Q: The target is a thioesterase domain-containing protein from Cytophaga.

Target sequence: MNPRLTYIQDRIGKVVTDSPSEISNWLQMTPVLAENGKIIVTVPVRADMTNMMKSIHGGIVATILDDLCGTVCLISAEDFFYATVTLNVDYLRPAQIGDVLTCTAEVVRQGKSIINVHATLALPDGKLIARASSNLINTQVKTH

Starting minibinder sequence: GSDKVESVDVQIFPSKGGKVALLLFVKHSDGKTIVFPILVERNNIEKVKEALKELAKEYGLEDYPDFKEKLEKALKKIEKILKS

Every structure and outcome here reflects a computed view of the interface, with nothing measured in a lab.

If Asp9 to Met were the binder's only change, would predicted binding remain the same?

A: No, it would decrease. Asp9, in the binder's first strand, rests against the target's loop residues Pro124 and Asp125, while the mutant has no dependable placement on the target. A long, greasy side chain may suit this partly polar spot poorly. The starting design stays the parent.

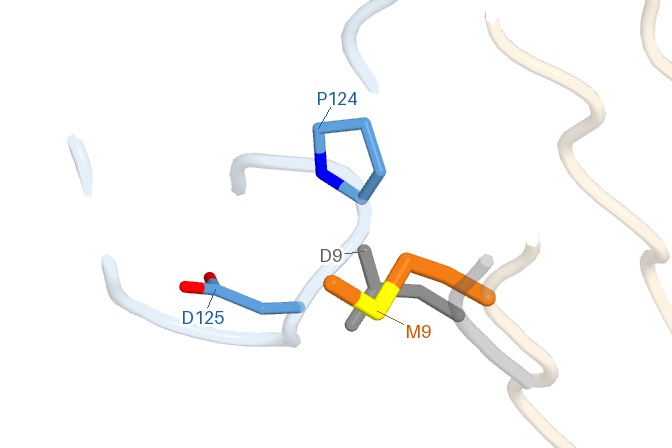
Asp9 to Met beside target Pro124 and Asp125, with the old side chain gray, the new one orange and target residues blue. Each close-up shows one of several predicted models, with close polar atoms joined by dashes; the text counts only contacts that most of the models share.

Q: With Phe25 to Leu and Gly31 to Ala, is predicted binding stronger or weaker?

A: Much weaker. The parent's Phe25, in the second strand, lies against target Pro124, and its Gly31 just grazes target Gly98. The mutant's position is uncertain. Losing the ring could matter, as could crowding from the new methyl group, and both mutations are dropped.

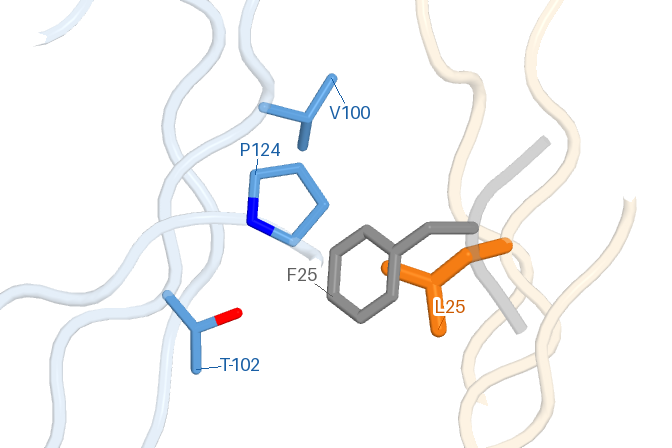
Phe25 to Leu near target Val100, Thr102 and Pro124.

Q: Up, down or flat: predicted binding after Phe13 to Trp and Thr33 to Ile?

A: Down. In the parent, Phe13 covers target Ile40 and Thr102, while Thr33 touches target Val100 and hydrogen bonds to the backbone of target Gly98. Tryptophan needs more room and isoleucine has no hydroxyl, so either could explain why the mutant finds no clear fit. Neither is kept.

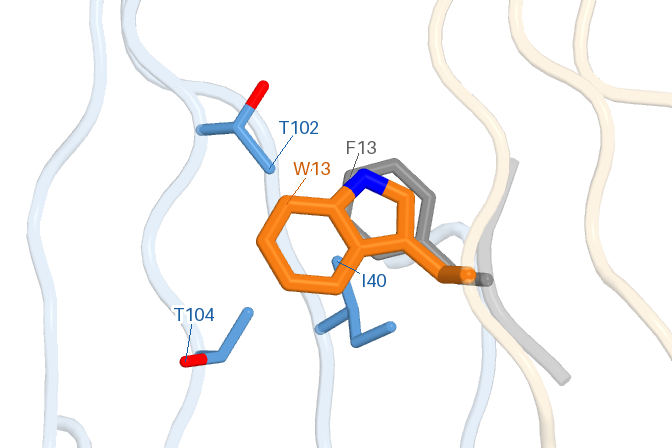
Phe13 to Trp near target Ile40, Thr102 and Thr104.

Q: Is the binder predicted to be worse than the parent after Val35 to Ile and Pro37 to Asp?

A: Yes, far worse. In the binder's third strand, Val35 meets target Val100 and Pro37 meets target Val32. The mutant cannot be placed reliably. A charge against valine is a plausible cost, though the bulkier isoleucine may contribute. The parent stays.

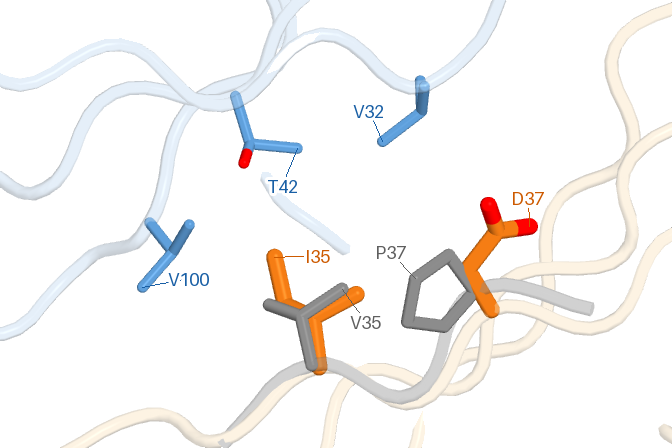
Val35 to Ile and Pro37 to Asp, laid onto the parent's pose, near target Val32, Thr42 and Val100.

Q: If Lys16 to Glu and Phe25 to Ile were the only differences, would predicted binding hold steady?

A: No, it would fall sharply. The binder's loop residue Lys16 lies along target Glu35, bonds to it through its own backbone, and also hydrogen bonds to the backbone of target Asn36. Glutamate might repel Glu35, while isoleucine removes the ring beside target Pro124. No convincing arrangement emerges to separate these causes, and the pair is discarded.

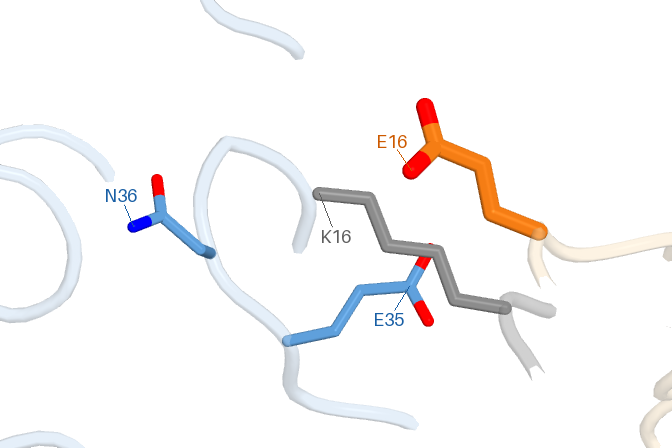
Lys16 to Glu beside target Glu35 and Asn36.

Q: Pick the word for predicted binding with Phe13 to Thr: stronger or weaker?

A: Weaker, and the docking becomes uncertain. Threonine is probably too short to replace a ring spanning target Ile40 and Thr102. The parent keeps its phenylalanine.

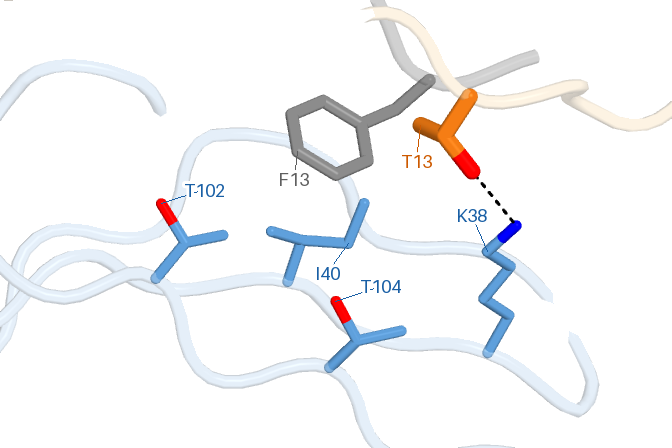
Phe13 to Thr near target Lys38, Ile40, Thr102 and Thr104.

Q: Does predicted binding go up, go down or stay flat after Lys16 to Gln?

A: It stays flat. Glutamine preserves the contacts with target Glu35 and Asn36, suggesting that the positive charge is dispensable. The binder's Gln11 also trades a hydrogen bond to the backbone of target Asp125 for one to that of Leu123. The mutation is not carried forward.

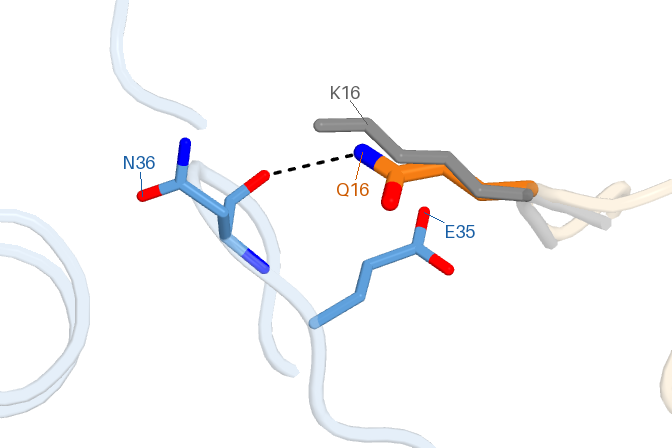
Lys16 to Gln beside target Glu35 and Asn36.

Q: Do Gly31 to Lys and Lys32 to Leu make for a worse binder in the prediction?

A: Yes, it binds worse and has no settled position. The parent's Gly31 only brushes target Gly98, and its Lys32 has no lasting target contact, so those contacts explain little. Replacing glycine might strain the start of the third strand. Both are dropped.

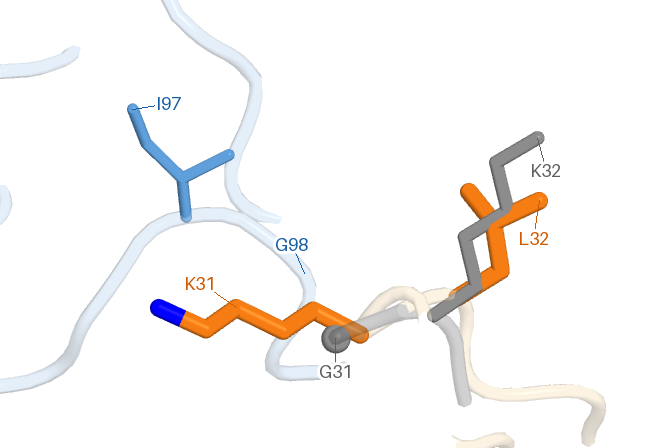
Gly31 to Lys and Lys32 to Leu near target Ile97 and Gly98.

Q: With only Ser15 to Thr and Lys16 to Arg, would predicted binding remain the same?

A: No, it would decrease. The parent's Ser15 touches target Leu33 and hydrogen bonds to target Glu35, which Lys16 also holds. The mutant's placement is doubtful. Both swaps conserve chemistry but add bulk, so space may be tight for one or both. The parent is unchanged.

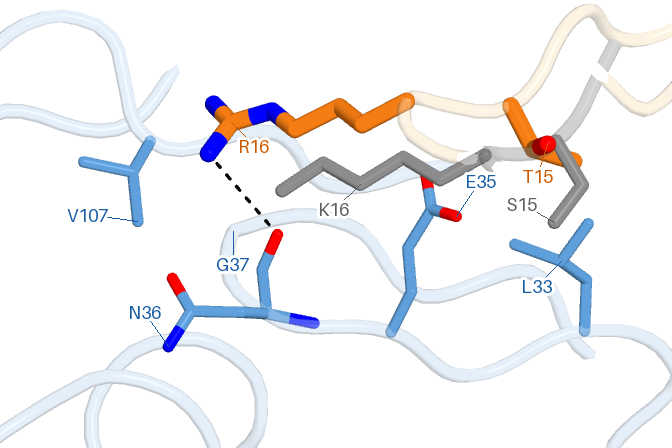
Ser15 to Thr and Lys16 to Arg near target Leu33, Glu35 and Asn36.

Q: Stronger or weaker: predicted binding with Lys16 to Ala and Ala21 to Lys?

A: Much weaker, with no trustworthy docking. Alanine removes most of the side chain lying along target Glu35. Lysine puts a long, charged group into the second strand, where Ala21 lightly touches target Leu33. Either could be responsible, and neither is retained.

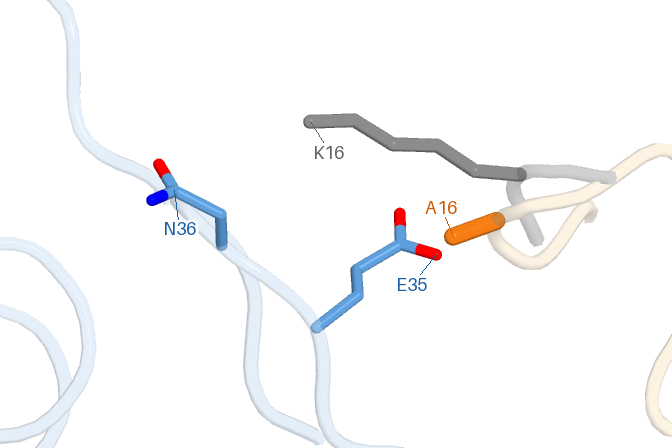
Lys16 to Ala, laid onto the parent's pose, beside target Glu35 and Asn36.

Q: Up, down or flat: predicted binding after Gly17 to Glu and Arg42 to Lys?

A: Up. Neither of these binder loop positions has a steady target contact in the parent. Lys42 still has none, and Glu17 sits near the like charge of target Glu35, which would ordinarily be unfavorable. The contacts do not explain the gain. This double mutant becomes the parent.

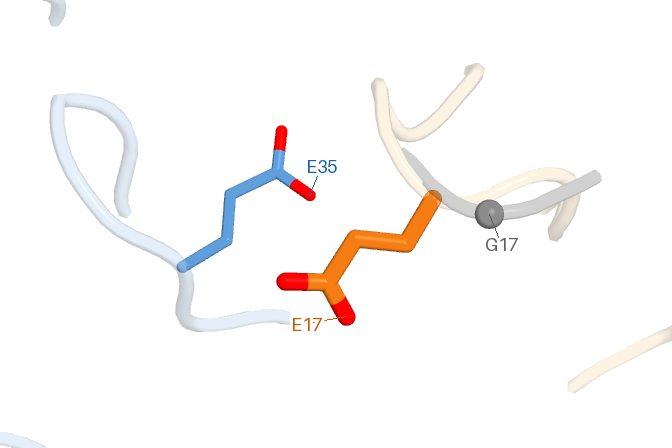
Gly17 to Glu near target Glu35.

Q: Is the binder predicted to be worse than this new parent after Ala21 to Asp and Leu23 to Tyr?

A: Yes, far worse. The parent's Leu23 leans on target Val32, and its Ala21 skims target Val32 and Leu33. The mutant has no reliable fit, perhaps because this greasy patch tolerates the charge, the larger ring or both poorly. The pair is dropped.

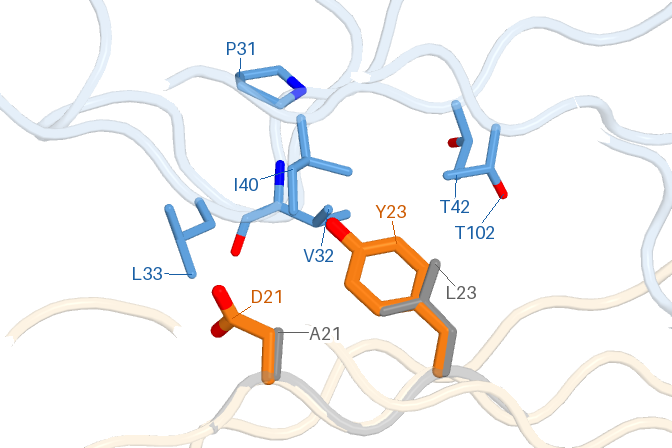
Ala21 to Asp and Leu23 to Tyr, laid onto the parent's pose, near target Val32, Leu33 and Ile40.

Q: If Pro37 to Tyr and Ala51 to Glu were the only differences, would predicted binding remain the same?

A: Yes, about the same. Tyrosine takes over proline's contact with target Val32 without adding another steady partner. Position 51, in the binder's first helix, makes no persistent target contact as either residue. The parent stays.

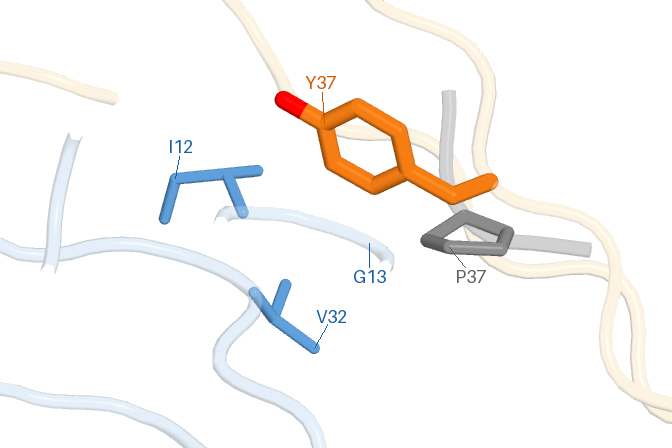
Pro37 to Tyr near target Ile12, Gly13 and Val32.

Q: Is the Phe13 to Leu mutant's predicted binding stronger or weaker?

A: Weaker. Leucine still reaches target Ile40 but loses Thr102, and the binder shifts. Its Gln11 loses the hydrogen bond to the backbone of target Asp125, and its Ser15 loses the one to target Glu35. A flat ring may seat this strand better than a branched chain. Leucine is not kept.

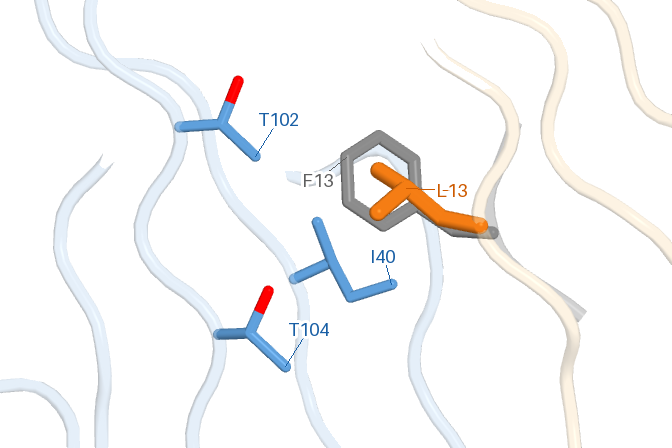
Phe13 to Leu near target Ile40, Thr102 and Thr104.

Q: Up, down or flat: predicted binding after Asp9 to Asn?

A: Flat. Asparagine rests against target Pro124 and Asp125 just as aspartate does. Together with the methionine result, this suggests that a short polar side chain matters more than its charge. The parent keeps Asp9.

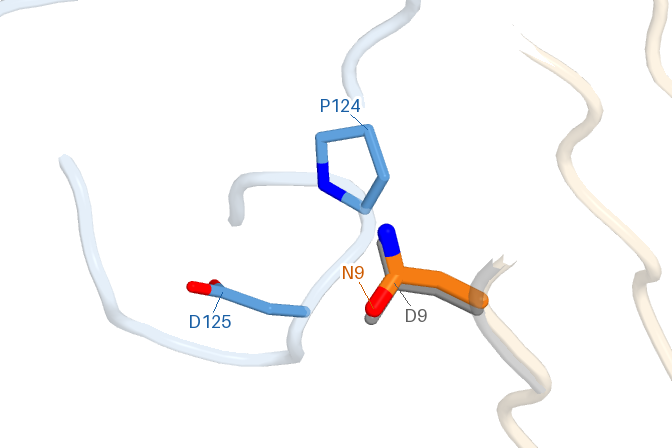
Asp9 to Asn beside target Pro124 and Asp125.

Q: Does Phe13 to His leave the binder worse than the parent in the prediction?

A: No, it binds better. Histidine keeps the contact with target Ile40 and gives up Thr102. The binder's Gln11 now hydrogen bonds to target Thr102 and the backbone of Leu123 and lies against Pro124, while losing its bond to the backbone of Asp125. A smaller, polar ring may preserve the flat shape that threonine and leucine lack while making room for Gln11. This mutant becomes the parent.

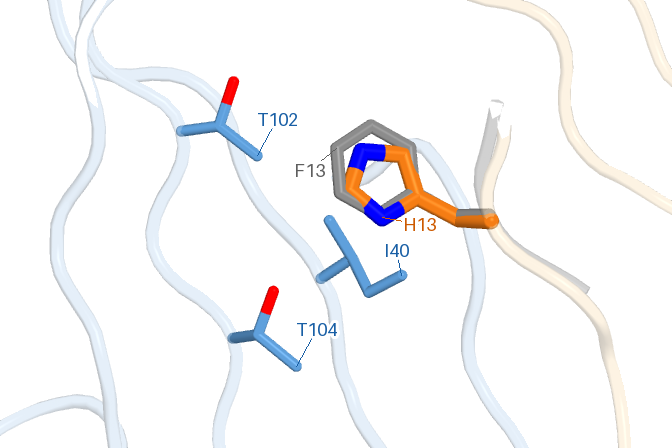
Phe13 to His near target Ile40, Thr102 and Thr104.

Q: If Asp9 to Asn and Pro37 to Tyr were added to that parent, would predicted binding remain the same?

A: No, it would increase. Asn9 keeps aspartate's contacts. Where proline meets only target Val32, tyrosine also reaches target Gly13, Thr30 and Thr42, hydrogen bonding to the last. Binder Lys27 gains a salt bridge to target Asp99, and binder Lys16 bonds to the backbone of target Asn36.

Binder Glu17 no longer sits close to target Glu35, though hydrogen bonds from binder Pro14 to target Lys38 and from binder Ser15 to Glu35 are lost. Both mutations appeared earlier in mutants with no predicted gain, so the benefit may depend on their pairing or on His13. Both are carried forward.

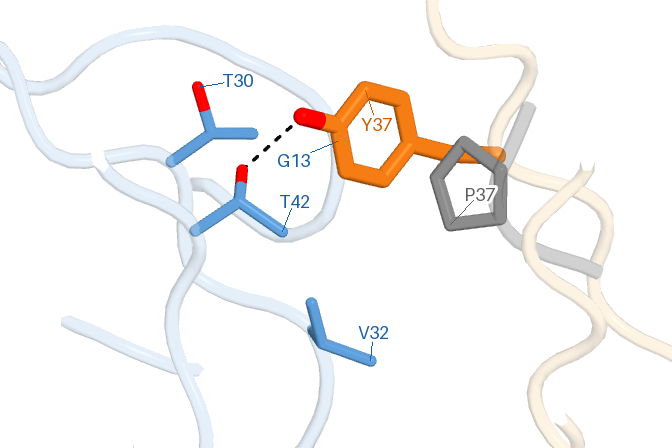
Pro37 to Tyr among target Gly13, Thr30, Val32 and Thr42.

Q: Stronger or weaker: predicted binding with Phe25 to His?

A: Much weaker. Histidine still touches target Val100 and Pro124, as phenylalanine does in this parent. However, binder Tyr37 loses target Gly13, Thr30 and its hydrogen bond to Thr42, while picking up Ile12, and binder Ser15 regains its bond to target Glu35. A polar ring probably suits these nonpolar partners poorly. Phe25 stays.

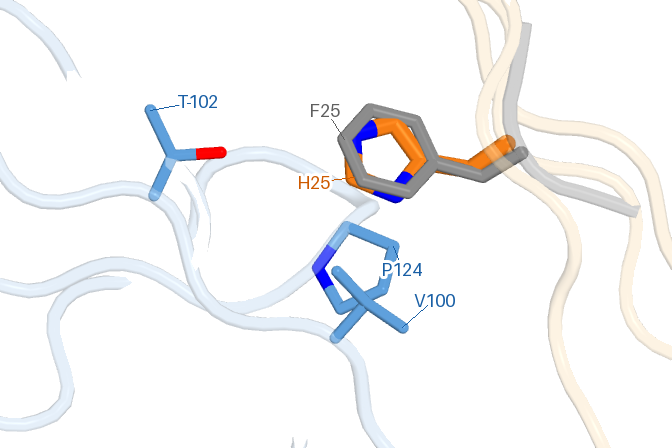
Phe25 to His near target Val100, Thr102 and Pro124.

Q: Which design comes out best overall?

A: The one carrying Asp9 to Asn, Phe13 to His, Gly17 to Glu, Pro37 to Tyr and Arg42 to Lys. Its interface is confidently modelled, and its predicted binding is far better than the starting design's.

Final sequence: GSDKVESVNVQIHPSKEGKVALLLFVKHSDGKTIVFYILVEKNNIEKVKEALKELAKEYGLEDYPDFKEKLEKALKKIEKILKS

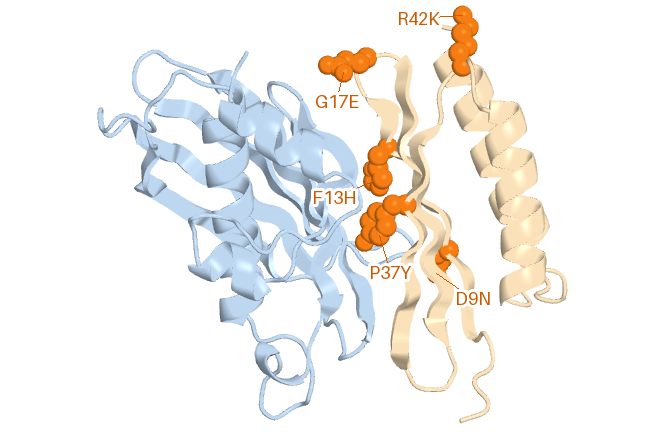
The whole final complex, with the target pale blue, the binder pale orange and side chains that differ from the start as orange spheres.

Q: What does this target want from a binder?

A: The predictions favor three binder strands presenting nonpolar side chains to nonpolar patches, with polar contacts around them. Phe25 supplies a large hydrophobic ring for target Val100 and Pro124, Leu23 covers target Val32, and Val35 meets Val100. Tyr37, in the final combination, spans target Val32 and its neighbors and hydrogen bonds to target Thr42.

Along the first strand, they favor a short polar residue at 9, histidine at 13 against target Ile40, and Gln11 bonding to target Thr102 and the backbone of Leu123 and Pro124. Binder position 16 accepts lysine or glutamine beside target Glu35, while binder Thr33 and Lys27 engage target Gly98 and Asp99, respectively.

They disfavor methionine at binder position 9, threonine or leucine at 13, and histidine at 25. Less certainly, since the evidence comes from paired mutations, they argue against losing the ring at 25, replacing Gly31, or putting charges at 21 or 37 beside the target's Val32 and Leu33.